Nanobody variants against a Bacteroidales RelE/ParE toxin

The target is a type II toxin-antitoxin system RelE/ParE family toxin from Bacteroidales.

Target sequence: MQTCEIRILPEAEDFLSILPQTLVKEGYLSTYEAAEKIVDDIVDFISQLPNVPHYKIADSLAYHFAYLGVDIEYAFFRRKSARKTTWYVFFEQNQGRILVKHITNNWVEGQYIR

Starting nanobody binder, numbered sequentially: EVQLVESGGGLVQPGGSLRLSCAASGFLFRLYSMSWVRQAPGKGLEWVATINIKESRKDYVDSVKGRFTISRDNAKKSLYLQMNSLRAEDTAVYYCAASQTLGPLYRGNFDYRGQGTLVTVSS

A model of the two together, with the target as the first chain:
């Protein structure tokens, strides 16, 4: 049977680790529990990366994401409870292996995607 | 600093029960598949059980199926092993282990492993 290995680079794991604290401290959410649910949804989406559409960054905007390396793709989702926020997951893919390198959203980096 | 701290081991008679716990810190527990592995005296490591990040999939070595139950509590960053109907062959040091493998469950490489807790099953 073919397995799909998904790994998350330390920078992306660190982002997820601090995200709940950031969201509560910056006033976007009132409880740590609500903020942790966002992390849960992002992790759930990452686990499904082999089963969702993958996109390439447009050549005209690729400069911003060049630091992530060559052959970078992304996928995205919106939470039902927050449909104005799009979460983006950037990864490289090589035969049966996905390496997540960066996680962001449309409020931070949306102008560089699409 | 990453820590995995096992507890709940001890001496128990055959047919008895024990519940092992593993407290995790220093990493994003939610992101890791968690396993129990054991080492009997004079033997190599044997994989016992694995639970995925969602608790939707649990796998066990055949010799413990029906007797052991793995579970996790992501809010408490804790892993558990309920061991029932214990046998002398279950005597081992039990280790908690973590792997950041989000795909199909593995029985192999672990990113982190604890110090272990001793389980002795004897009359």
């Amino acid at each position: 049977m073919q397995t799909c290995e998904i790994r998350i680079l330390p920078e992306a794991e660190d982002f997820l680790s601090i995200l709940p604290q950031t969201l509560v401290k910056e006033g976007y959410l009132s409880t740590y529990e609500a903020a942790e649910k966002i992390v849960d949804d992002i992790v759930d989406f990452i686990s499904q990366l082999p089963n969702v559409p993958h996109y390439k960054i447009a050549d005209s905007l690729a400069y911003h994401f060049a630091y992530l390396g060559v052959d970078i793709e992304y996928a995205f989702f919106r939470r039902k409870s927050a449909r104005k926020t799009t979460w983006y997951v950037f990864f490289e893919q090589n035969q049966g292996r996905i390496l997540v390198k960066h996680i962001t959203n449309n409020w931070v980096e949306g102008q560089y995607i699409r | 600093e990453v820590q995995l701290v096992e507890s709940g081991g001890g001496l128990v008679q055959p047919g008895g029960s024990l519940r092992l716990s593993c407290a995790a810190s220093g990493f994003l527990f939610r992101l890791y598949s968690m396993s129990w592995v054991r080492q009997a005296p004079g033997k190599g490591l044997e994989w016992v059980a694995t639970i995925n990040i969602k608790e939707s999939r649990k796998d066990y070595v055949d010799s413990v199926k029906g007797r052991f139950t793995i579970s996790r509590d992501n809010a408490k960053k804790s892993l558990y092993l309920q061991m029932n109907s214990l046998r002398a062959e279950d005597t081992a040091v039990y280790y908690c282990a973590a792997s950041q493998t989000l795909g199909p469950l593995y029985r192999g490489n672990f990113d982190y492993r604890g110090q272990g807790t001793l389980v002795t099953v004897s009359s």

Every structure, gain, loss and neutral result described here is computed rather than measured.

1. Q: Binder Y106, in CDR3, has no stable contact with the target. How does Y106P alter the interaction? A: The predicted interaction is enhanced, and this variant replaces the start as the baseline for comparison. Proline makes no stable contact either, though binder Q100 trades packing against target R7 for a backbone hydrogen bond. The contacts do not clearly explain the gain; proline may stiffen the loop in a useful shape.

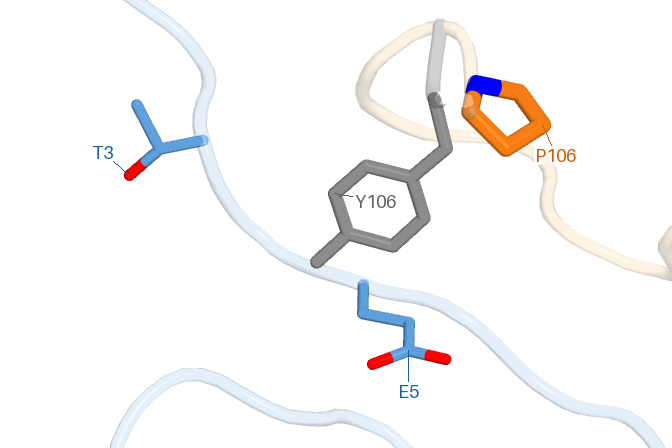
Y106P beside target T3 and E5, with the old side chain gray, the new one orange and target residues blue. Dashes in these pictures mark polar contacts in a single prediction; only those that persist from model to model count as bonds in the text.

2. Q: Binder F27 in CDR1 grazes target E13, while Q100 in CDR3 hydrogen-bonds with target R7, E13 and the I8 backbone. Does the F27D, Q100I variant hold on more tightly? A: Seemingly not; its predicted grip loosens greatly, and the baseline stands. No reliable bound arrangement emerges. Isoleucine cannot make glutamine's side-chain hydrogen bonds, and aspartate may repel target E13, so either edit could be responsible.

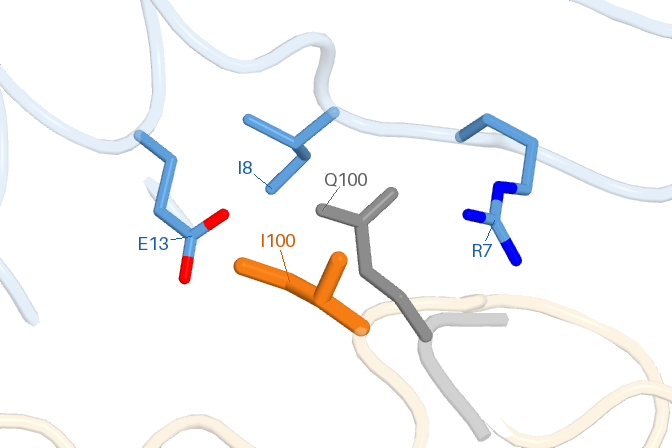
Q100I with target R7, I8 and E13.

3. Q: Binder L28 in CDR1 rests against target E13 and L16, and K54 in CDR2 forms a salt bridge with target D44. Is binding preserved, improved or reduced following L28H and K54N? A: Reduced, by prediction, so neither edit is kept. H28 hydrogen-bonds to target S17 but leaves L16, and N54 only brushes target D44. The new polar contact probably fails to repay the lost nonpolar packing and charge pairing.

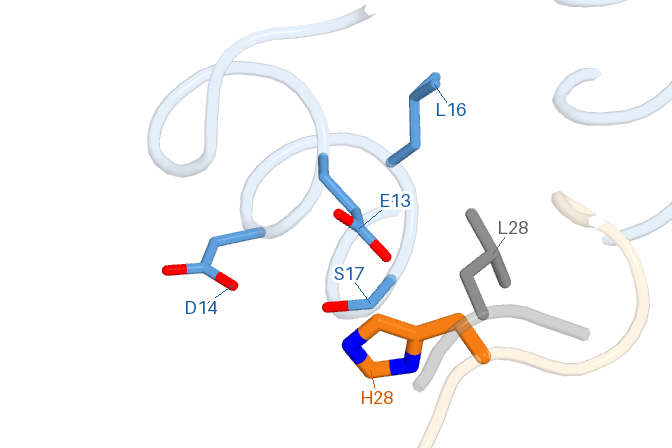
L28H with target E13, D14, L16 and S17.

4. Q: Binder R30 in CDR1 forms salt bridges with target E36 and D40, and D111 in CDR3 forms one with target R7. How do R30H and D111W alter the interaction? A: The computed interaction is greatly diminished, and the baseline stays. The binder can no longer be placed with confidence. Histidine is short and mostly uncharged, and tryptophan is bulky and neutral, so the pair plausibly removes charge pairing at two sites at once.

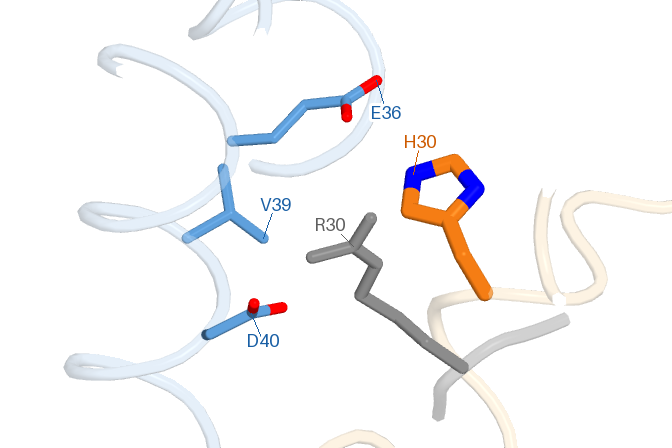
R30H with target E36, V39 and D40.

5. Q: Binder G103 in CDR3 lightly touches target C4. Does the G103M variant hold on more tightly? A: Seemingly not; its modelled grip stays similar, and glycine remains. Methionine only skims target C4, E5, I6 and S47. Binder T101 gains contacts with target E5 and R7, while the binder's losses include K54's salt bridge and L102's packing against target I46. These shifts may cancel.

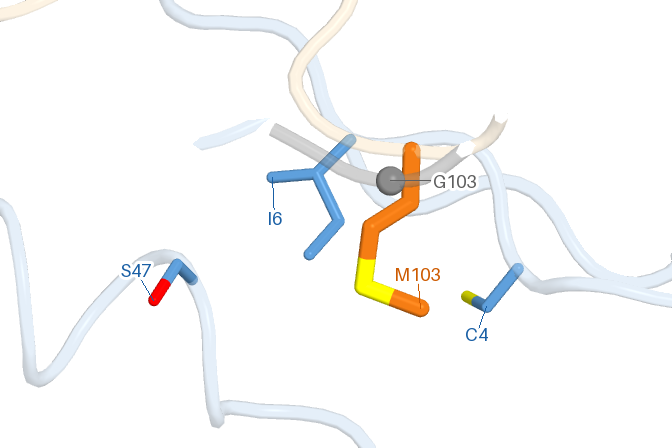
G103M with target C4, I6 and S47.

6. Q: In CDR1, binder L28 lies against target E13 and L16, and binder Y32 hydrogen-bonds to the same E13. Is binding preserved, improved or reduced following L28N and Y32R? A: Predicted binding is sharply reduced, and both edits are dropped. With no trustworthy structure of the complex, the cause is uncertain. Replacing a leucine and an aromatic ring with strongly polar side chains may spoil the fit against this target helix.

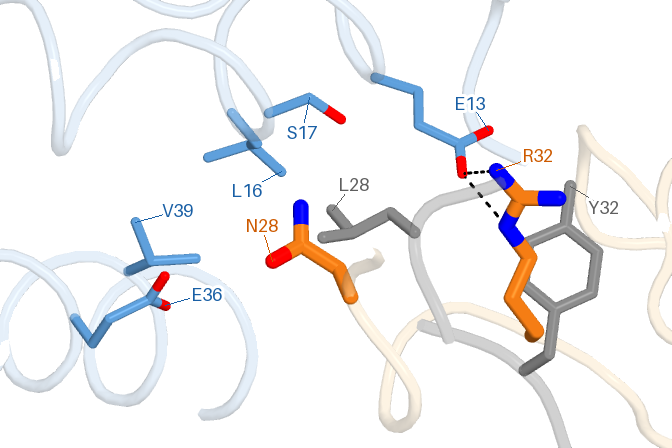
L28N and Y32R with target E13, L16, S17, E36 and V39.

7. Q: In CDR3, binder T101 grazes target E5 and I6, and binder P104 leans on target T3. How do T101N and P104S alter the interaction? A: It is predicted to be enhanced, and both edits enter the baseline. N101 sits against target E5 and hydrogen-bonds to the I6 backbone, while S104 pairs backbone to backbone with target C4. Unlike proline, serine has a backbone NH, and together the edits may help CDR3 align with the target strand.

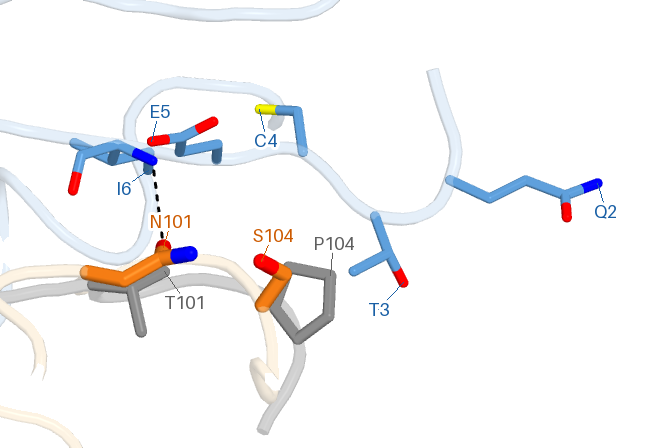
T101N and P104S with target Q2, T3, C4, E5 and I6.

8. Q: Binder Y32 hydrogen-bonds to target E13, and binder S104 shares a backbone hydrogen bond with target C4. Does the Y32A, S104G variant hold on more tightly? A: Seemingly not; its computed grip loosens, leaving the baseline unchanged. Neither new residue keeps a stable target contact. Alanine lacks tyrosine's reach and hydroxyl, and glycine may let the loop wander, but this round cannot separate the two effects.

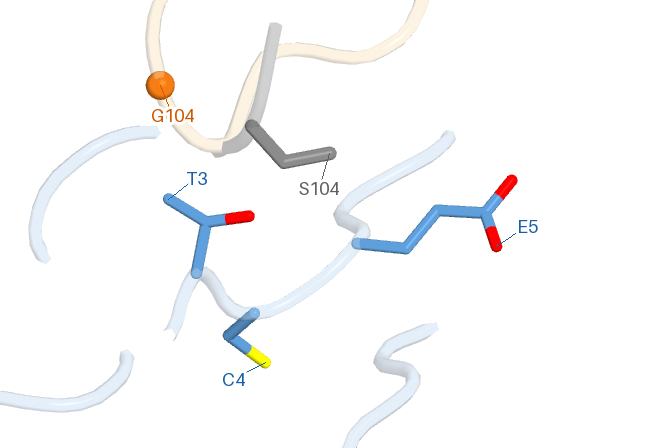
S104G with target T3, C4 and E5.

9. Q: Binder P106 in CDR3 makes no lasting target contact. Is binding preserved, improved or reduced following P106Y? A: Reduced in the prediction, so proline stays. Tyrosine again finds no stable partner, and binder R30 loses its packing against target V43. This agrees with round 1 and suggests an indirect benefit from proline, perhaps through loop shape.

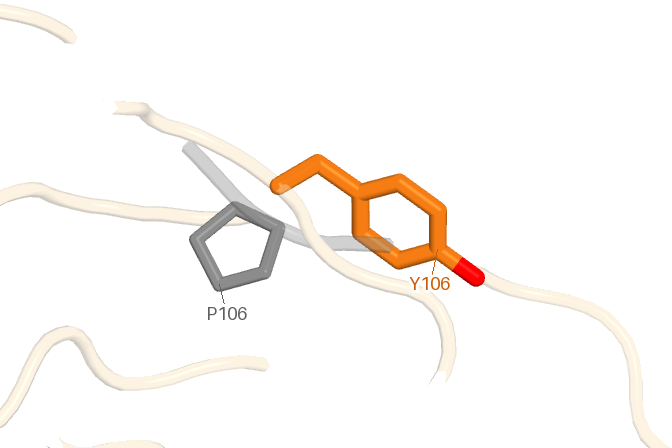
P106Y, with no target residue close enough to be drawn.

10. Q: Binder I53 in CDR2 brushes target V43 and S47, and binder D111 forms a salt bridge with target R7. How do I53M and D111Q alter the interaction? A: The modelled interaction is greatly diminished, and neither edit is kept. M53 settles against target V43, but Q111 scarcely touches R7, and binder Q100 also stops packing there. The lost salt bridge is the likelier cause, consistent with round 4, although neither round changes D111 alone.

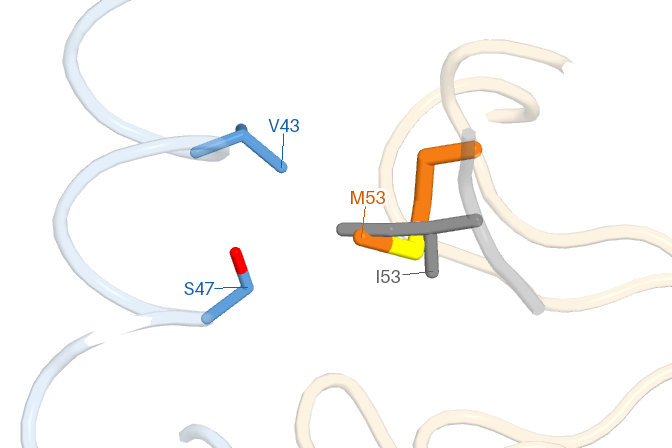
I53M with target V43 and S47.

11. Q: Binder R57 in CDR2 grazes target T3, while L102 in CDR3 nestles among target I6, I8, I46 and S47. Does the R57H, L102I variant hold on more tightly? A: Seemingly not; its predicted grip loosens, and the baseline holds. H57 has no stable contact. I102 keeps a backbone bond to target I6 but loses I46, and binder N101 loses its hydrogen bond to I6. Isoleucine branches closer to the backbone, which may disturb its neighbours, though R57H could also contribute.

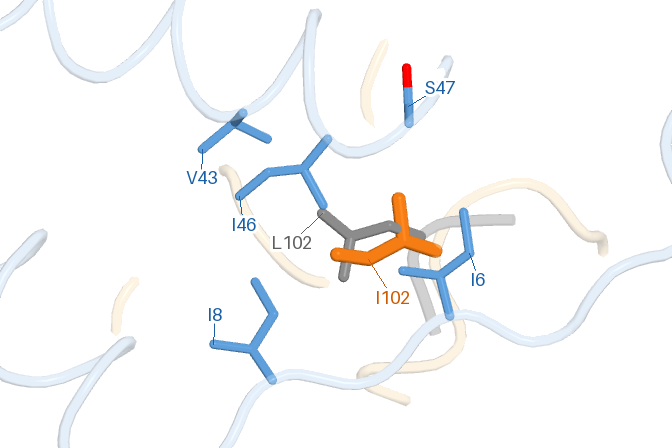
L102I with target I6, I8, V43, I46 and S47.

12. Q: Binder L31 in CDR1 contacts target I8, E13 and V43, and S99 in CDR3 just reaches target R7. Is binding preserved, improved or reduced following L31V and S99L? A: Improved, as computed, and both edits join the baseline. V31 retains target I8 and V43, L99 only skims R7, and binder L28 regains packing and a backbone hydrogen bond with target E13. The smaller valine may let CDR1 seat better, but an indirect effect of L99 is also possible.

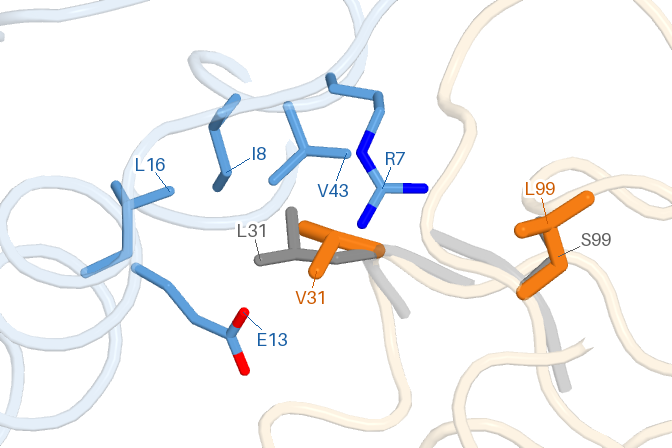
L31V and S99L with target R7, I8, E13, L16 and V43.

13. Q: Binder R30 pairs with target D40 and lies against V43, while binder I53 brushes target V43 and S47. How do R30K and I53L alter the interaction? A: They leave the predicted interaction essentially unaltered and are not carried forward. K30 forms salt bridges with target E36 and D40, and L53 makes only faint contact with V43. Keeping a positive charge beside this acidic helix appears to be enough.

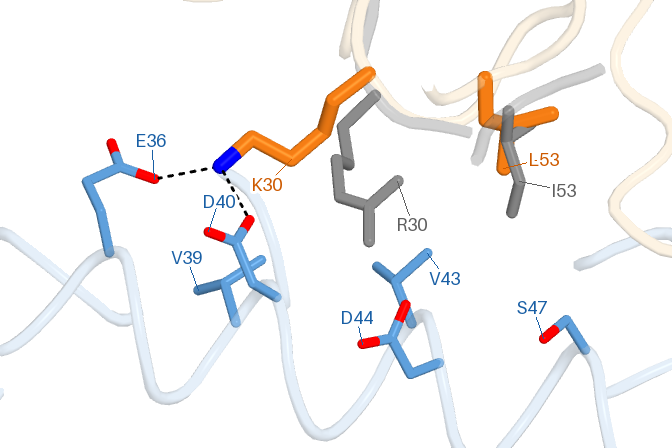
R30K and I53L with target E36, V39, D40, V43, D44 and S47.

14. Q: Binder E55 and R57, both in CDR2, have no stable target contacts in the baseline. Does the E55G, R57E variant hold on more tightly? A: Seemingly yes; its modelled grip tightens, and it becomes the baseline. Neither new residue engages the target, although binder L102 regains packing against target S47. The contacts explain little here; altered loop flexibility or charge placement might contribute.

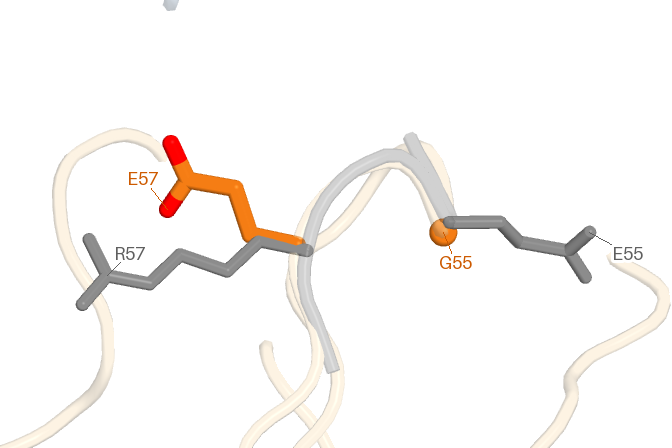
E55G and R57E, with no target residue close enough to be drawn.

15. Q: Binder Y32 rests against target E13 and hydrogen-bonds to it. Is binding preserved, improved or reduced following Y32L? A: Predicted binding is greatly reduced, so tyrosine stays. L32 makes no lasting contact, and binder L28 and V31 also lose contacts with target E13. This single edit suggests that tyrosine's ring and hydroxyl help hold CDR1 against the helix, in line with rounds 6 and 8.

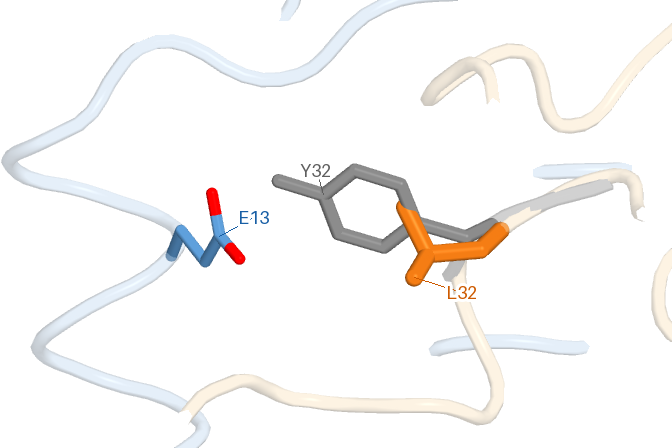
Y32L with target E13.

16. Q: Binder R30 forms salt bridges with target E36 and D40 and lies along V39 and V43, while binder S104 now only grazes target C4. How do R30K and S104Y alter the interaction? A: The computed interaction is about the same, and the baseline is retained. K30 keeps both bridges and the V39 contact, and Y104 leans on target E5. Lysine again seems an adequate substitute, and position 104 apparently does not require serine.

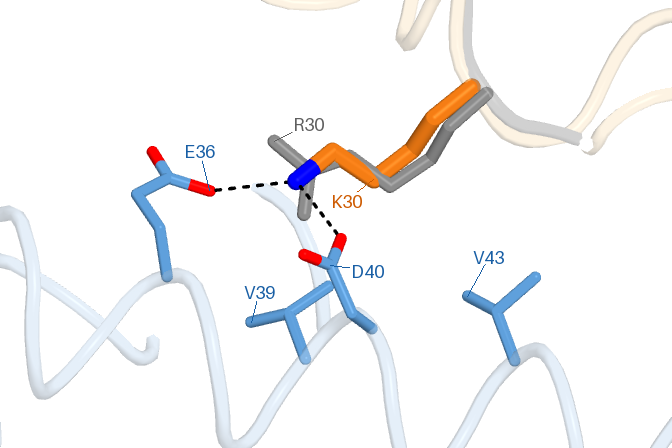
R30K with target E36, V39, D40 and V43.

The best design overall comes from round 14 and is predicted to bind far better than the start. It carries L31V, E55G, R57E, S99L, T101N, P104S and Y106P.

Final sequence: EVQLVESGGGLVQPGGSLRLSCAASGFLFRVYSMSWVRQAPGKGLEWVATINIKGSEKDYVDSVKGRFTISRDNAKKSLYLQMNSLRAEDTAVYYCAALQNLGSLPRGNFDYRGQGTLVTVSS

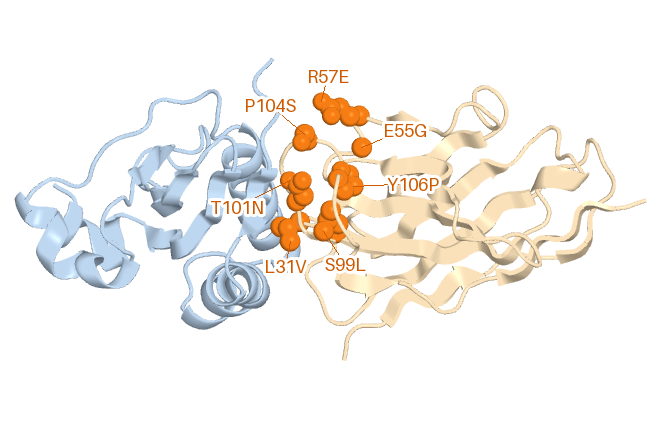
The final complex, with the target pale blue, the binder pale orange and side chains that differ from the start as orange spheres.

Against the target's helices, the predictions favor a CDR1 that combines nonpolar packing with specific polar partners. The clearest preference is for tyrosine at binder position 32, hydrogen-bonded to target E13. Paired edits also support leucine at 28 against target E13 and L16, a compact valine at 31 against target I8 and V43, and arginine or lysine at 30 facing target E36 and D40. Binder K54 adds packing against target D44.

Along the target strand, the predictions favor hydrogen-bonding amides at binder 100 and 101, leucine at 102 against target I6 and I46, and aspartate at 111 opposite target R7. Proline at 106 and the binder pair G55 and E57 are favored without stable contacts of their own. The changes to avoid are those that accompany the largest predicted losses: replacing binder Y32, removing the charge at 30 or 111, and combining an acidic residue at 27 with a nonpolar one at 100.